Biochemist: The target is a protein kinase domain-containing protein from Arthropoda, possibly one domain of a longer chain, and the binder is an 89-residue minibinder.
Target sequence: MIYVDETDPIDENEEPPFQPRNVHVKKTNPTVEYTLGEELGRGKFGVVRLCFEKKSKKKLAAKFIKTISSQDRKDVEREVEIMCALQHPRLLQLYDAFDDGKNQMCLIMEW
Starting binder sequence: MSKREEVRRFIREAEEFAEELLEILQKEEVDEADVELAKKKFETIEKRAKKVKKYSKKAEERISRIERRIDFNISMIAAREALRRRRRQ

Backbone model:
């Protein structure tokens, strides 16, 4: 019988997928679940817009990131992993994520 | 300083900056000075990054990911400042 830590470190041995804290990347357009509003900020790699979750009316931010190449998608996936692996303030938590097959991904963030 | 040490030092500094931006996002309010300082420091980071990225493909990949993270955080800081400004109108 082996009583070593094989079962205890399951969480440590399972590298987080592209699903930080139960967020799955959905293959739909974010406007199915969210109402998009005005642009709040713009960087070199994308734009942040105000958004509201239709079900709860929760005020959130939608970050749209250009993902033209497969490397772009990998970079975004890595960014999401970093955000979830770091002990982020709750004001920056990933709330939802979308990749509808067009050349961008959308990350929904709490403030 | 060796190329390897220069890469390690730069990565540490860039990652620390990314973390500083998260602290700014924790503030109750973000003002124009926060946005301007973040953008100015990022310009300096980008300028230095161009040299260090040329040292290897691995350095380029790691530094580019950090730059994406920095840009993401700055865009969120700018978004919070824009929202604050609009509430005053």
């Amino acid at each position: 019988m082996i009583y070593v830590d094989e079962t205890d470190p399951i969480d440590e041995n399972e590298e987080p997928p592209f699903q930080p804290r139960n967020v799955h990347v959905k293959k739909t357009n974010p406007t199915v679940e969210y109402t998009l509003g005005e642009e709040l900020g713009r960087g070199k790699f994308g734009v942040v817009r105000l958004c509201f979750e239709k079900k709860s009316k929760k005020k959130l931010a939608a970050k749209f990131i250009k993902t033209i190449s497969s490397q772009d998608r990998k970079d975004v996936e890595r960014e999401v992993e970093i955000m979830c692996a770091l002990q982020h303030p709750r004001l920056l938590q990933l709330y939802d994520a979308f990749d509808d097959g067009k050349n961008q991904m959308c990350l929904i963030m709490e403030w | 300083m060796s190329k390897r040490e220069e890469v390690r030092r730069f990565i540490r500094e860039a990652e620390e900056f990314a973390e500083e931006l998260l602290e700014i996002l924790q503030k109750e309010e973000v003002d124009e000075a926060d946005v301007e300082l973040a953008k100015k420091k990022f310009e300096t980071i980008e300028k230095r990054a161009k040299k260090v990225k040329k040292y290897s493909k691995k350095a380029e990949e790691r530094i580019s990911r950090i730059e994406r993270r920095i840009d993401f955080n700055i865009s969120m800081i700018a978004a919070r400042e824009a929202l604050r400004r609009r509430r005053r109108q």
Everything said here about binding, structures and outcomes alike, is inferred by computation, not observed in an experiment. The first candidate changes one residue on the binder's helix 1, Glu19 to Arg. Claim: this variant and the template are predicted to bind the target about equally. True or false?

Structural biologist: True, they are predicted to bind about equally, so the template stays as it is. Glu19 has no steady contact with the target in the model, and neither does Arg19. Reversing a charge probably matters little where the side chain has no lasting partner. Binder Gln26 picks up packing on target Leu91, but that brings no predicted gain.

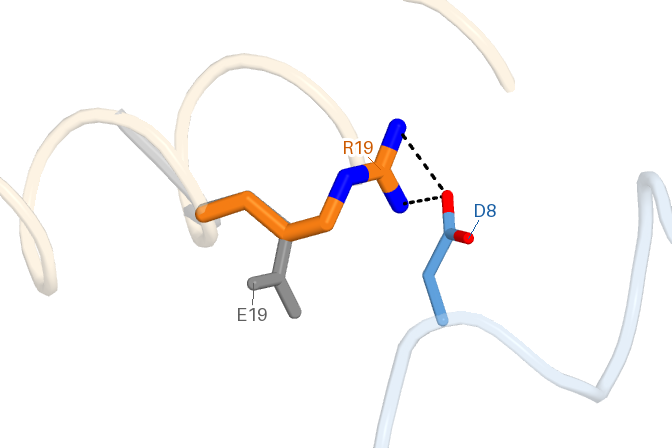
Close-up of Glu19 to Arg, with the old binder laid onto the new pose: old side chain gray, new one orange, target residue Asp8 blue. Throughout, dashed lines are the polar contacts of just the one model drawn; the text goes by what most predictions agree on, which may be fewer bonds.

Biochemist: Next, three substitutions together: Glu19 to Trp on helix 1, and Arg68 to Asp and Met76 to Val on helix 3. Are they predicted to improve binding, or are they a liability?

Structural biologist: They're a liability, and a large one by prediction; the template is kept. Before the change, Arg68 packs on target Phe45 and forms a salt bridge with target Asp72, while Met76 packs on target Val48, Leu92 and Met109. The variant has no dependable modelled pose, so its new contacts can't be read. Asp68 would put a negative charge where the partner is also negative, a plausible contributor, but the three changes can't be separated.

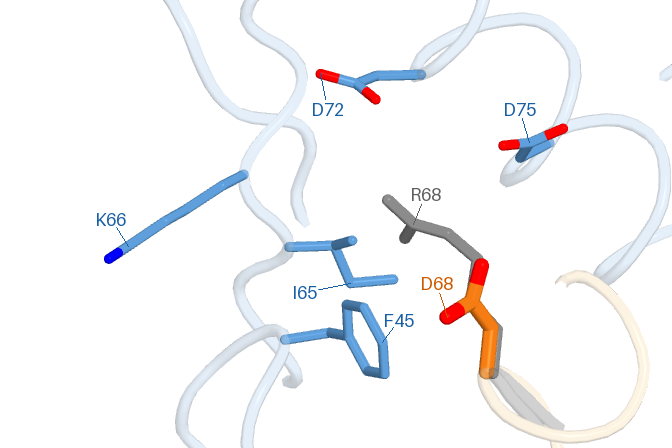
Close-up of Arg68 to Asp, with the variant laid onto the earlier design's pose and target residues Phe45, Ile65, Lys66, Asp72 and Asp75 shown.

Biochemist: The next candidate combines Glu19 to Arg with two helix 3 substitutions, Arg65 to Glu and Phe72 to Met. Evaluate it: better binder, worse binder, or equivalent, by prediction?

Structural biologist: Better binder, by a large predicted margin, and all three substitutions enter the template. Arg65 sat near target Arg78, like charge facing like; Glu65 instead packs on target Asp75. Phe72 packed on target Lys63, Met83 and Met109, whereas Met72 packs on Phe45, Gly46, Lys63 and Ile65. The whole pose shifts, and Ser75 trades a hydrogen bond to the Lys63 side chain for one to the backbone of target Gly43. Flexible Met72 may suit this mixed surface better than a rigid ring. Glu19 to Arg alone was neutral, but the shares of the other two remain unknown.

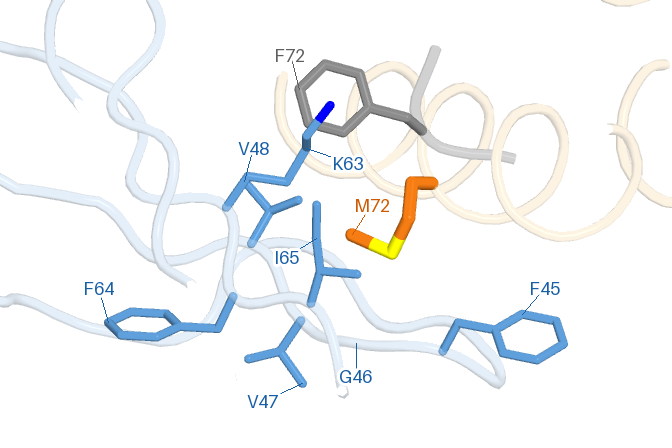
Close-up of Phe72 to Met, with target residues Phe45, Gly46, Val47, Val48, Lys63, Phe64 and Ile65 shown.

Biochemist: From that new template, take Glu61 to Arg, also on helix 3. Is the binder predicted to bind better or worse after it?

Structural biologist: Better, according to the prediction, and Arg61 is carried forward. Glu61 has no steady target contact; Arg61 makes only a marginal one, with target Gln71. The nearby target helix carries Asp72, Asp75 and Glu79, so a positive charge may be more welcome here than a negative one. That is an inference, since the contact itself is too slight to explain much.

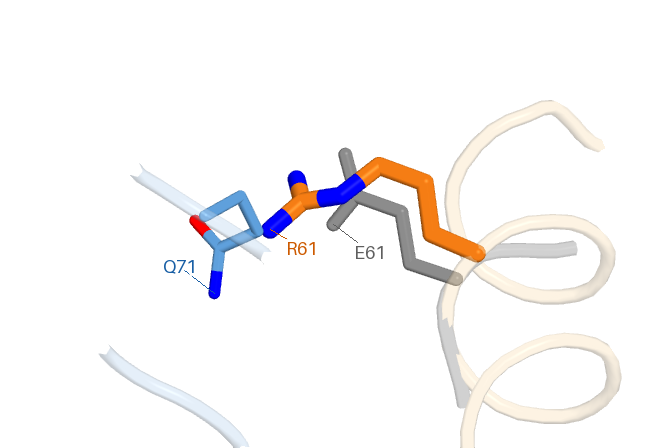
Close-up of Glu61 to Arg, with target residue Gln71 shown.

Biochemist: Now three helix 3 substitutions at once: Arg68 to His, Asp71 to Glu and Ser75 to Glu. What is the expected binding outcome?

Structural biologist: Probably much diminished binding, so the template is unchanged. Arg68 packs on target Phe45 and Ile65. Asp71 packs on target Gly43, Lys44 and Phe45 and hydrogen-bonds to the backbone of Lys44 and Phe45. Ser75 hydrogen-bonds to the backbone of Gly43. With all three altered, the model finds no trustworthy pose. Larger acidic side chains may crowd the close contacts around Gly43, but this candidate can't say which change does the harm.

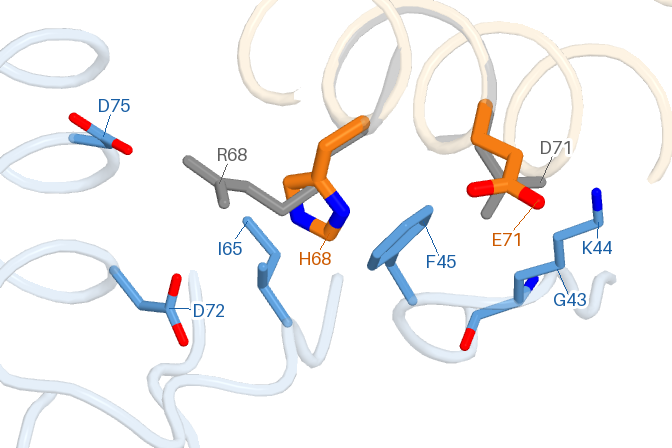
Close-up of Arg68 to His and Asp71 to Glu, with the variant laid onto the earlier design's pose and target residues Gly43, Lys44, Phe45, Ile65, Asp72 and Asp75 shown.

Biochemist: Back to helix 1, with a single substitution, Gln26 to Met. Where does this variant land relative to the template in predicted binding?

Structural biologist: Far below it, by prediction, and Gln26 stays. In the template, Gln26 packs on target Arg90 and Leu91. Met26 leaves the complex without a reliable pose. Methionine is similar in size but lacks the polar amide, so polarity probably matters beside Arg90.

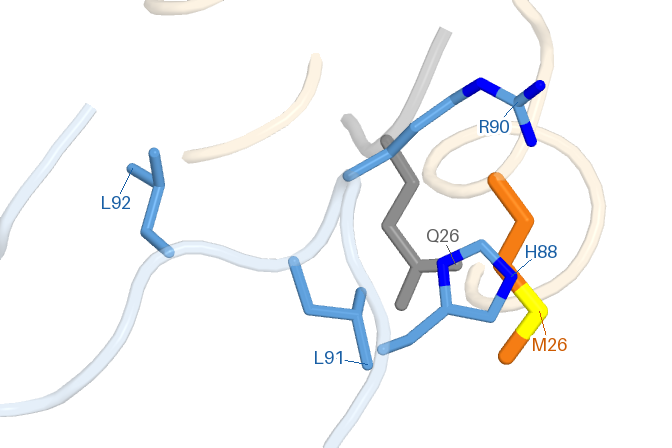
Close-up of Gln26 to Met, with target residues His88, Arg90, Leu91 and Leu92 shown.

Biochemist: The next substitution is Tyr55 to Leu on helix 2. Claim: the variant and the template are predicted to bind the target about equally. True or false?

Structural biologist: False; the variant is predicted to bind better, and Leu55 joins the template. Neither Tyr55 nor Leu55 has a steady target contact. The one recorded gain is elsewhere, where Arg61 now packs more firmly on target Gln71. That hardly accounts for the improvement, so the cause stays open.

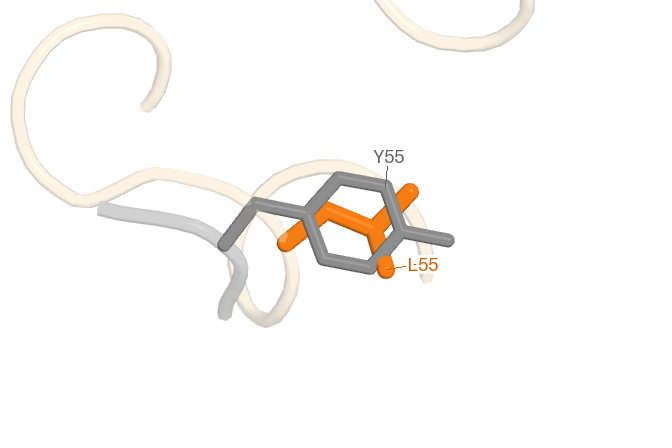
Close-up of Tyr55 to Leu, where no target residue is close enough to be drawn.

Biochemist: Three substitutions follow: Glu46 to Asp on helix 2, with Arg69 to Lys and Ser75 to Asp on helix 3. Are they predicted to improve binding, or are they a liability?

Structural biologist: A liability, with a large predicted loss; none is kept. Glu46 forms a salt bridge with target Lys44, Arg69 packs on target Glu79, and Ser75 packs on target Arg42 while hydrogen-bonding to the backbone of Gly43. The variant gives no pose worth reading. Glu46 to Asp and Arg69 to Lys both preserve charge, so charge alone evidently doesn't secure the interface. Which substitution costs most is unresolved.

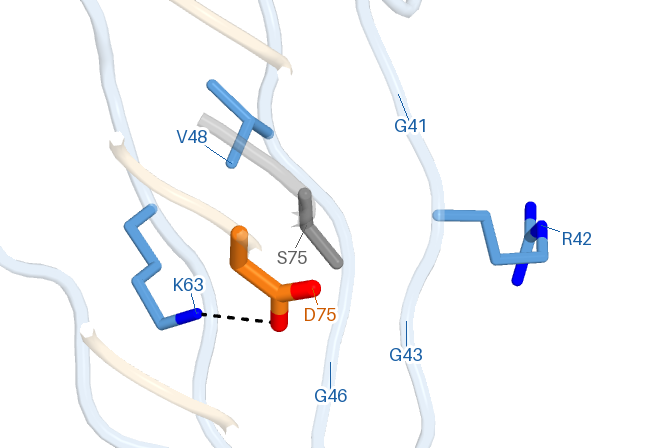
Close-up of Ser75 to Asp, with target residues Gly41, Arg42, Gly43, Gly46, Val48 and Lys63 shown.

Biochemist: Another trio: Glu46 to Met on helix 2, with Arg69 to Lys and Leu83 to Ile on helix 3. Evaluate it: better binder, worse binder, or equivalent, by prediction?

Structural biologist: Worse binder, by a wide predicted margin, so the template stands. This time the contacts can be read. Met46 still packs on target Lys44 but, being uncharged, loses the salt bridge. Lys69 has no steady contact where Arg69 packed on Glu79. Ile83 keeps target Trp111 but loses Leu40 and Lys59. Elsewhere, Asp71 gains a salt bridge with Lys63 while giving up its packing on Lys44, and Arg68 loses its salt bridge with Glu79. The new contacts don't appear to compensate, though the blame can't be divided.

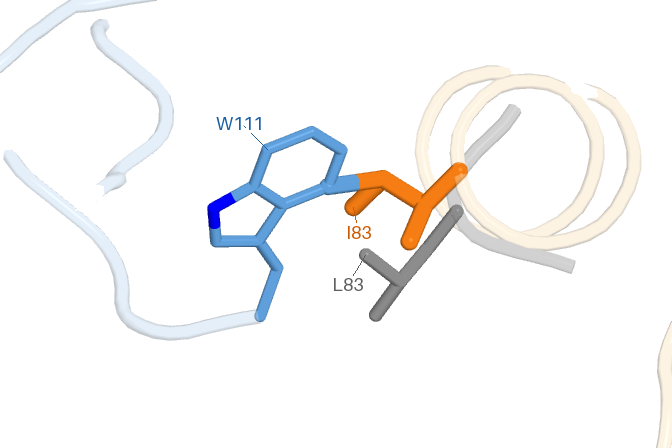
Close-up of Leu83 to Ile, with the old binder laid onto the new pose and target residue Trp111 shown.

Biochemist: On helix 1, consider Glu15 to Arg alone. Is the binder predicted to bind better or worse after it?

Structural biologist: Much worse, by prediction, and Glu15 is retained. Neither Glu15 nor Arg15 has a steady target contact. What changes is remote: Glu65 no longer packs on target Asp75, Arg69 on Glu79, or Met72 on Ile65. Those losses fit the weaker prediction, but the contacts don't show why a change at position 15 causes them.

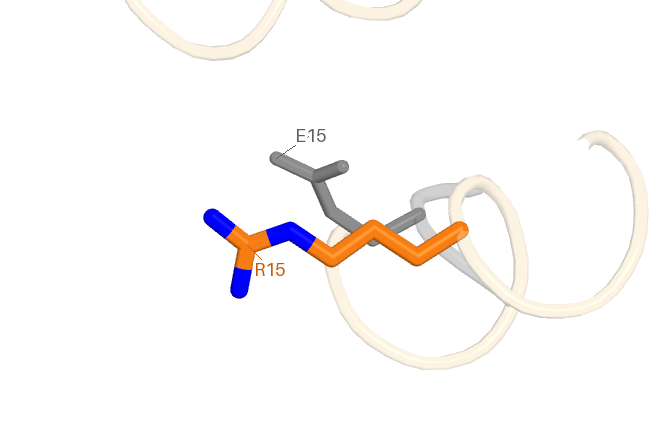
Close-up of Glu15 to Arg, where no target residue is close enough to be drawn.

Biochemist: Position 26 again, this time Gln26 to Arg. What is the expected binding outcome?

Structural biologist: Probably diminished binding, a plain loss, so glutamine remains. In the current template, Gln26 packs on target Leu91 and its side chain hydrogen-bonds to the backbone of Arg90. Arg26 still packs on both residues but loses the hydrogen bond. It also brings a positive charge up to target Arg90, which is likely unfavorable.

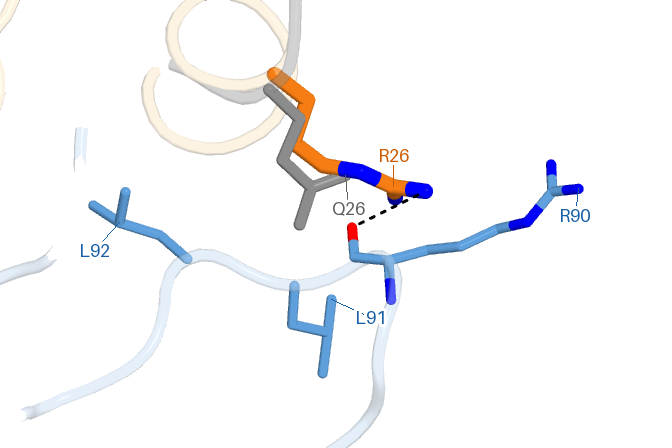
Close-up of Gln26 to Arg, with target residues Arg90, Leu91 and Leu92 shown.

Biochemist: Three helix 3 substitutions now: Arg61 to Gln, Ser75 to Asp and Arg86 to Met. Where does this variant land relative to the template in predicted binding?

Structural biologist: Far below it, as modelled, and the template is unchanged. Arg61 packs on target Gln71, Ser75 packs on Arg42 and hydrogen-bonds to the backbone of Gly43, and Arg86 packs on and forms a salt bridge with target Glu38. No dependable pose survives. Uncharged Met86 can't replace that salt bridge, a likely cost. Ser75 to Asp now appears in two poorly predicted combinations, though never alone.

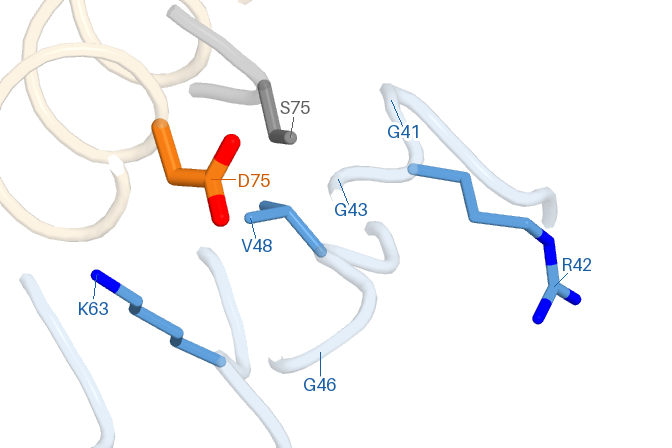
Close-up of Ser75 to Asp, with target residues Gly41, Arg42, Gly43, Gly46, Val48 and Lys63 shown.

Biochemist: Asp71 to Glu came up earlier in a trio. Taken by itself, claim: the variant and the template are predicted to bind the target about equally. True or false?

Structural biologist: False; the variant is predicted to bind far worse, and Asp71 stays. Asp71 packs on target Gly43, Lys44 and Phe45 and hydrogen-bonds to the backbone of the latter two. Glu71 has the same charge and one more carbon in its side chain, yet the pose is no longer reliable. Size is therefore the likely problem. This single change is enough to produce a large predicted loss, so it could account for much of the earlier trio's result.

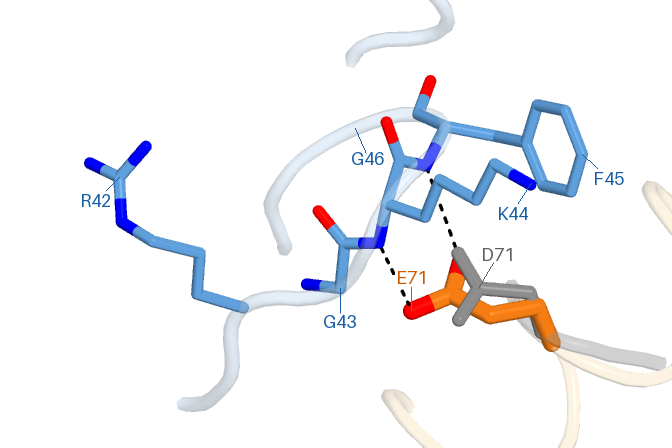
Close-up of Asp71 to Glu, with target residues Arg42, Gly43, Lys44, Phe45 and Gly46 shown.

Biochemist: Next, Gln26 to Glu on helix 1, with Arg61 to Glu and Met72 to Phe on helix 3. The last two restore the starting residues. Are these substitutions predicted to improve binding, or are they a liability?

Structural biologist: A liability, with a large predicted drop, so Gln26, Arg61 and Met72 all remain. Gln26 offers its hydrogen bond to the Arg90 backbone and packing on Leu91, Arg61 packs on Gln71, and Met72 packs on Phe45, Gly46, Lys63 and Ile65. The variant has no pose firm enough to interpret. The result is consistent with Arg61 and Met72 being useful, but Gln26 to Glu changes too, so it doesn't prove either.

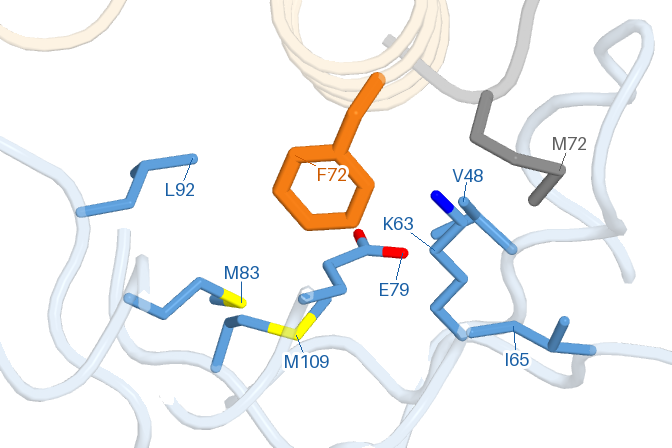
Close-up of Met72 to Phe, with target residues Val48, Lys63, Ile65, Glu79, Met83, Leu92 and Met109 shown.

Biochemist: Another helix 3 trio: Ser64 to His, Ser75 to Ala and Ala82 to Lys. Evaluate it: better binder, worse binder, or equivalent, by prediction?

Structural biologist: Better binder, by prediction, and all three are carried forward. Ser64 had no steady contact, while His64 packs on target Phe45, a reasonable aromatic pairing. Ala75 keeps the packing on Arg42 but gives up the hydrogen bond to the Gly43 backbone, so that bond seems dispensable in this setting. Lys82 packs on target Leu40, as Ala82 did. Arg68 also gains packing on Ile65 and Val76, and Met72 on Val47. The individual contributions aren't isolated.

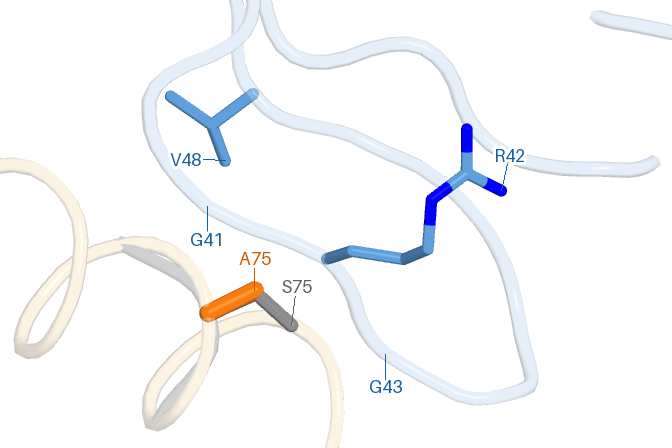
Close-up of Ser75 to Ala, with target residues Gly41, Arg42, Gly43 and Val48 shown.

Biochemist: From that template, take Leu25 to Thr on helix 1, plus Met76 to Arg and Ala78 to Met on helix 3. Is the binder predicted to bind better or worse after them?

Structural biologist: Much worse, the prediction suggests, and the template holds. Leu25 only grazes target Leu92, and Thr25 has no steady contact. Met76 packs on target Val48, Ala61 and Trp111; Arg76 keeps Trp111 and hydrogen-bonds to the backbone of Glu110 but loses Val48 and Ala61. Met78 packs on Gly41, where Ala78 had a faint contact with Leu40. Putting a charge among nonpolar neighbors is a likely cost, though the other changes may contribute.

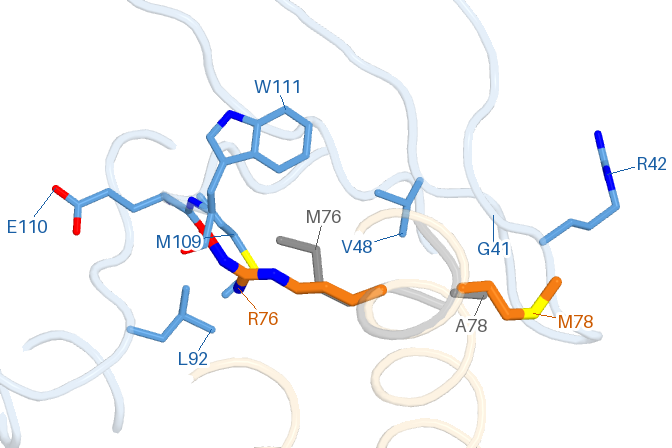
Close-up of Met76 to Arg and Ala78 to Met, with target residues Gly41, Arg42, Val48, Leu92, Met109, Glu110 and Trp111 shown.

Biochemist: Which design finishes as the overall best by prediction?

Structural biologist: The template that gained His64, Ala75 and Lys82. It also carries Arg19, Leu55, Arg61, Glu65 and Met72, and is predicted to bind far better than the starting design.
Final binder sequence: MSKREEVRRFIREAEEFARELLEILQKEEVDEADVELAKKKFETIEKRAKKVKKLSKKAERRIHEIERRIDMNIAMIAAREKLRRRRRQ

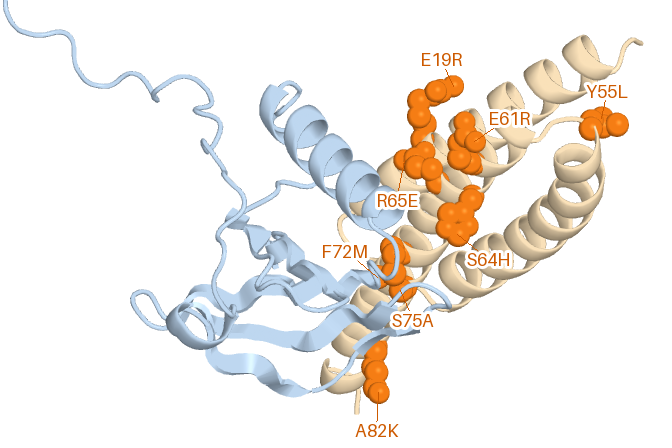
The whole final complex, with the target pale blue, the binder pale orange, and the side chains that differ from the start shown as orange spheres.

Biochemist: So what does this target want from a binder?

Structural biologist: The predictions favor a helix 3 that carries most of the interface, supported by Gln26 and Glu46. The clearest lesson is Asp71: a short acid facing target Gly43, Lys44 and Phe45, where even glutamate is predicted to cost a great deal. Position 26 favors neutral, polar glutamine; methionine and arginine are each predicted to fare worse alone.

Other preferences are more tentative, because the substitutions came in groups. Position 72 appears to favor flexible, nonpolar methionine over phenylalanine. Position 76 also seems to want methionine, against Val48, Ala61 and Trp111, and Leu83 looks worth keeping against Leu40, Lys59 and Trp111. At position 75, small residues do well, while both acids appear only in poorly predicted combinations. Positive charge suits Arg68 and Arg69 near target Glu79, and Arg86 near Glu38; Glu46 suits Lys44. An aromatic His64 against Phe45 looks promising.

The predictions favor avoiding a larger acid at 71, a loss of Gln26's polarity, or a charge at 76. Don't dismiss positions without target contacts, either: Glu15 to Arg is predicted to be very harmful and Tyr55 to Leu helpful, and the contacts explain neither well.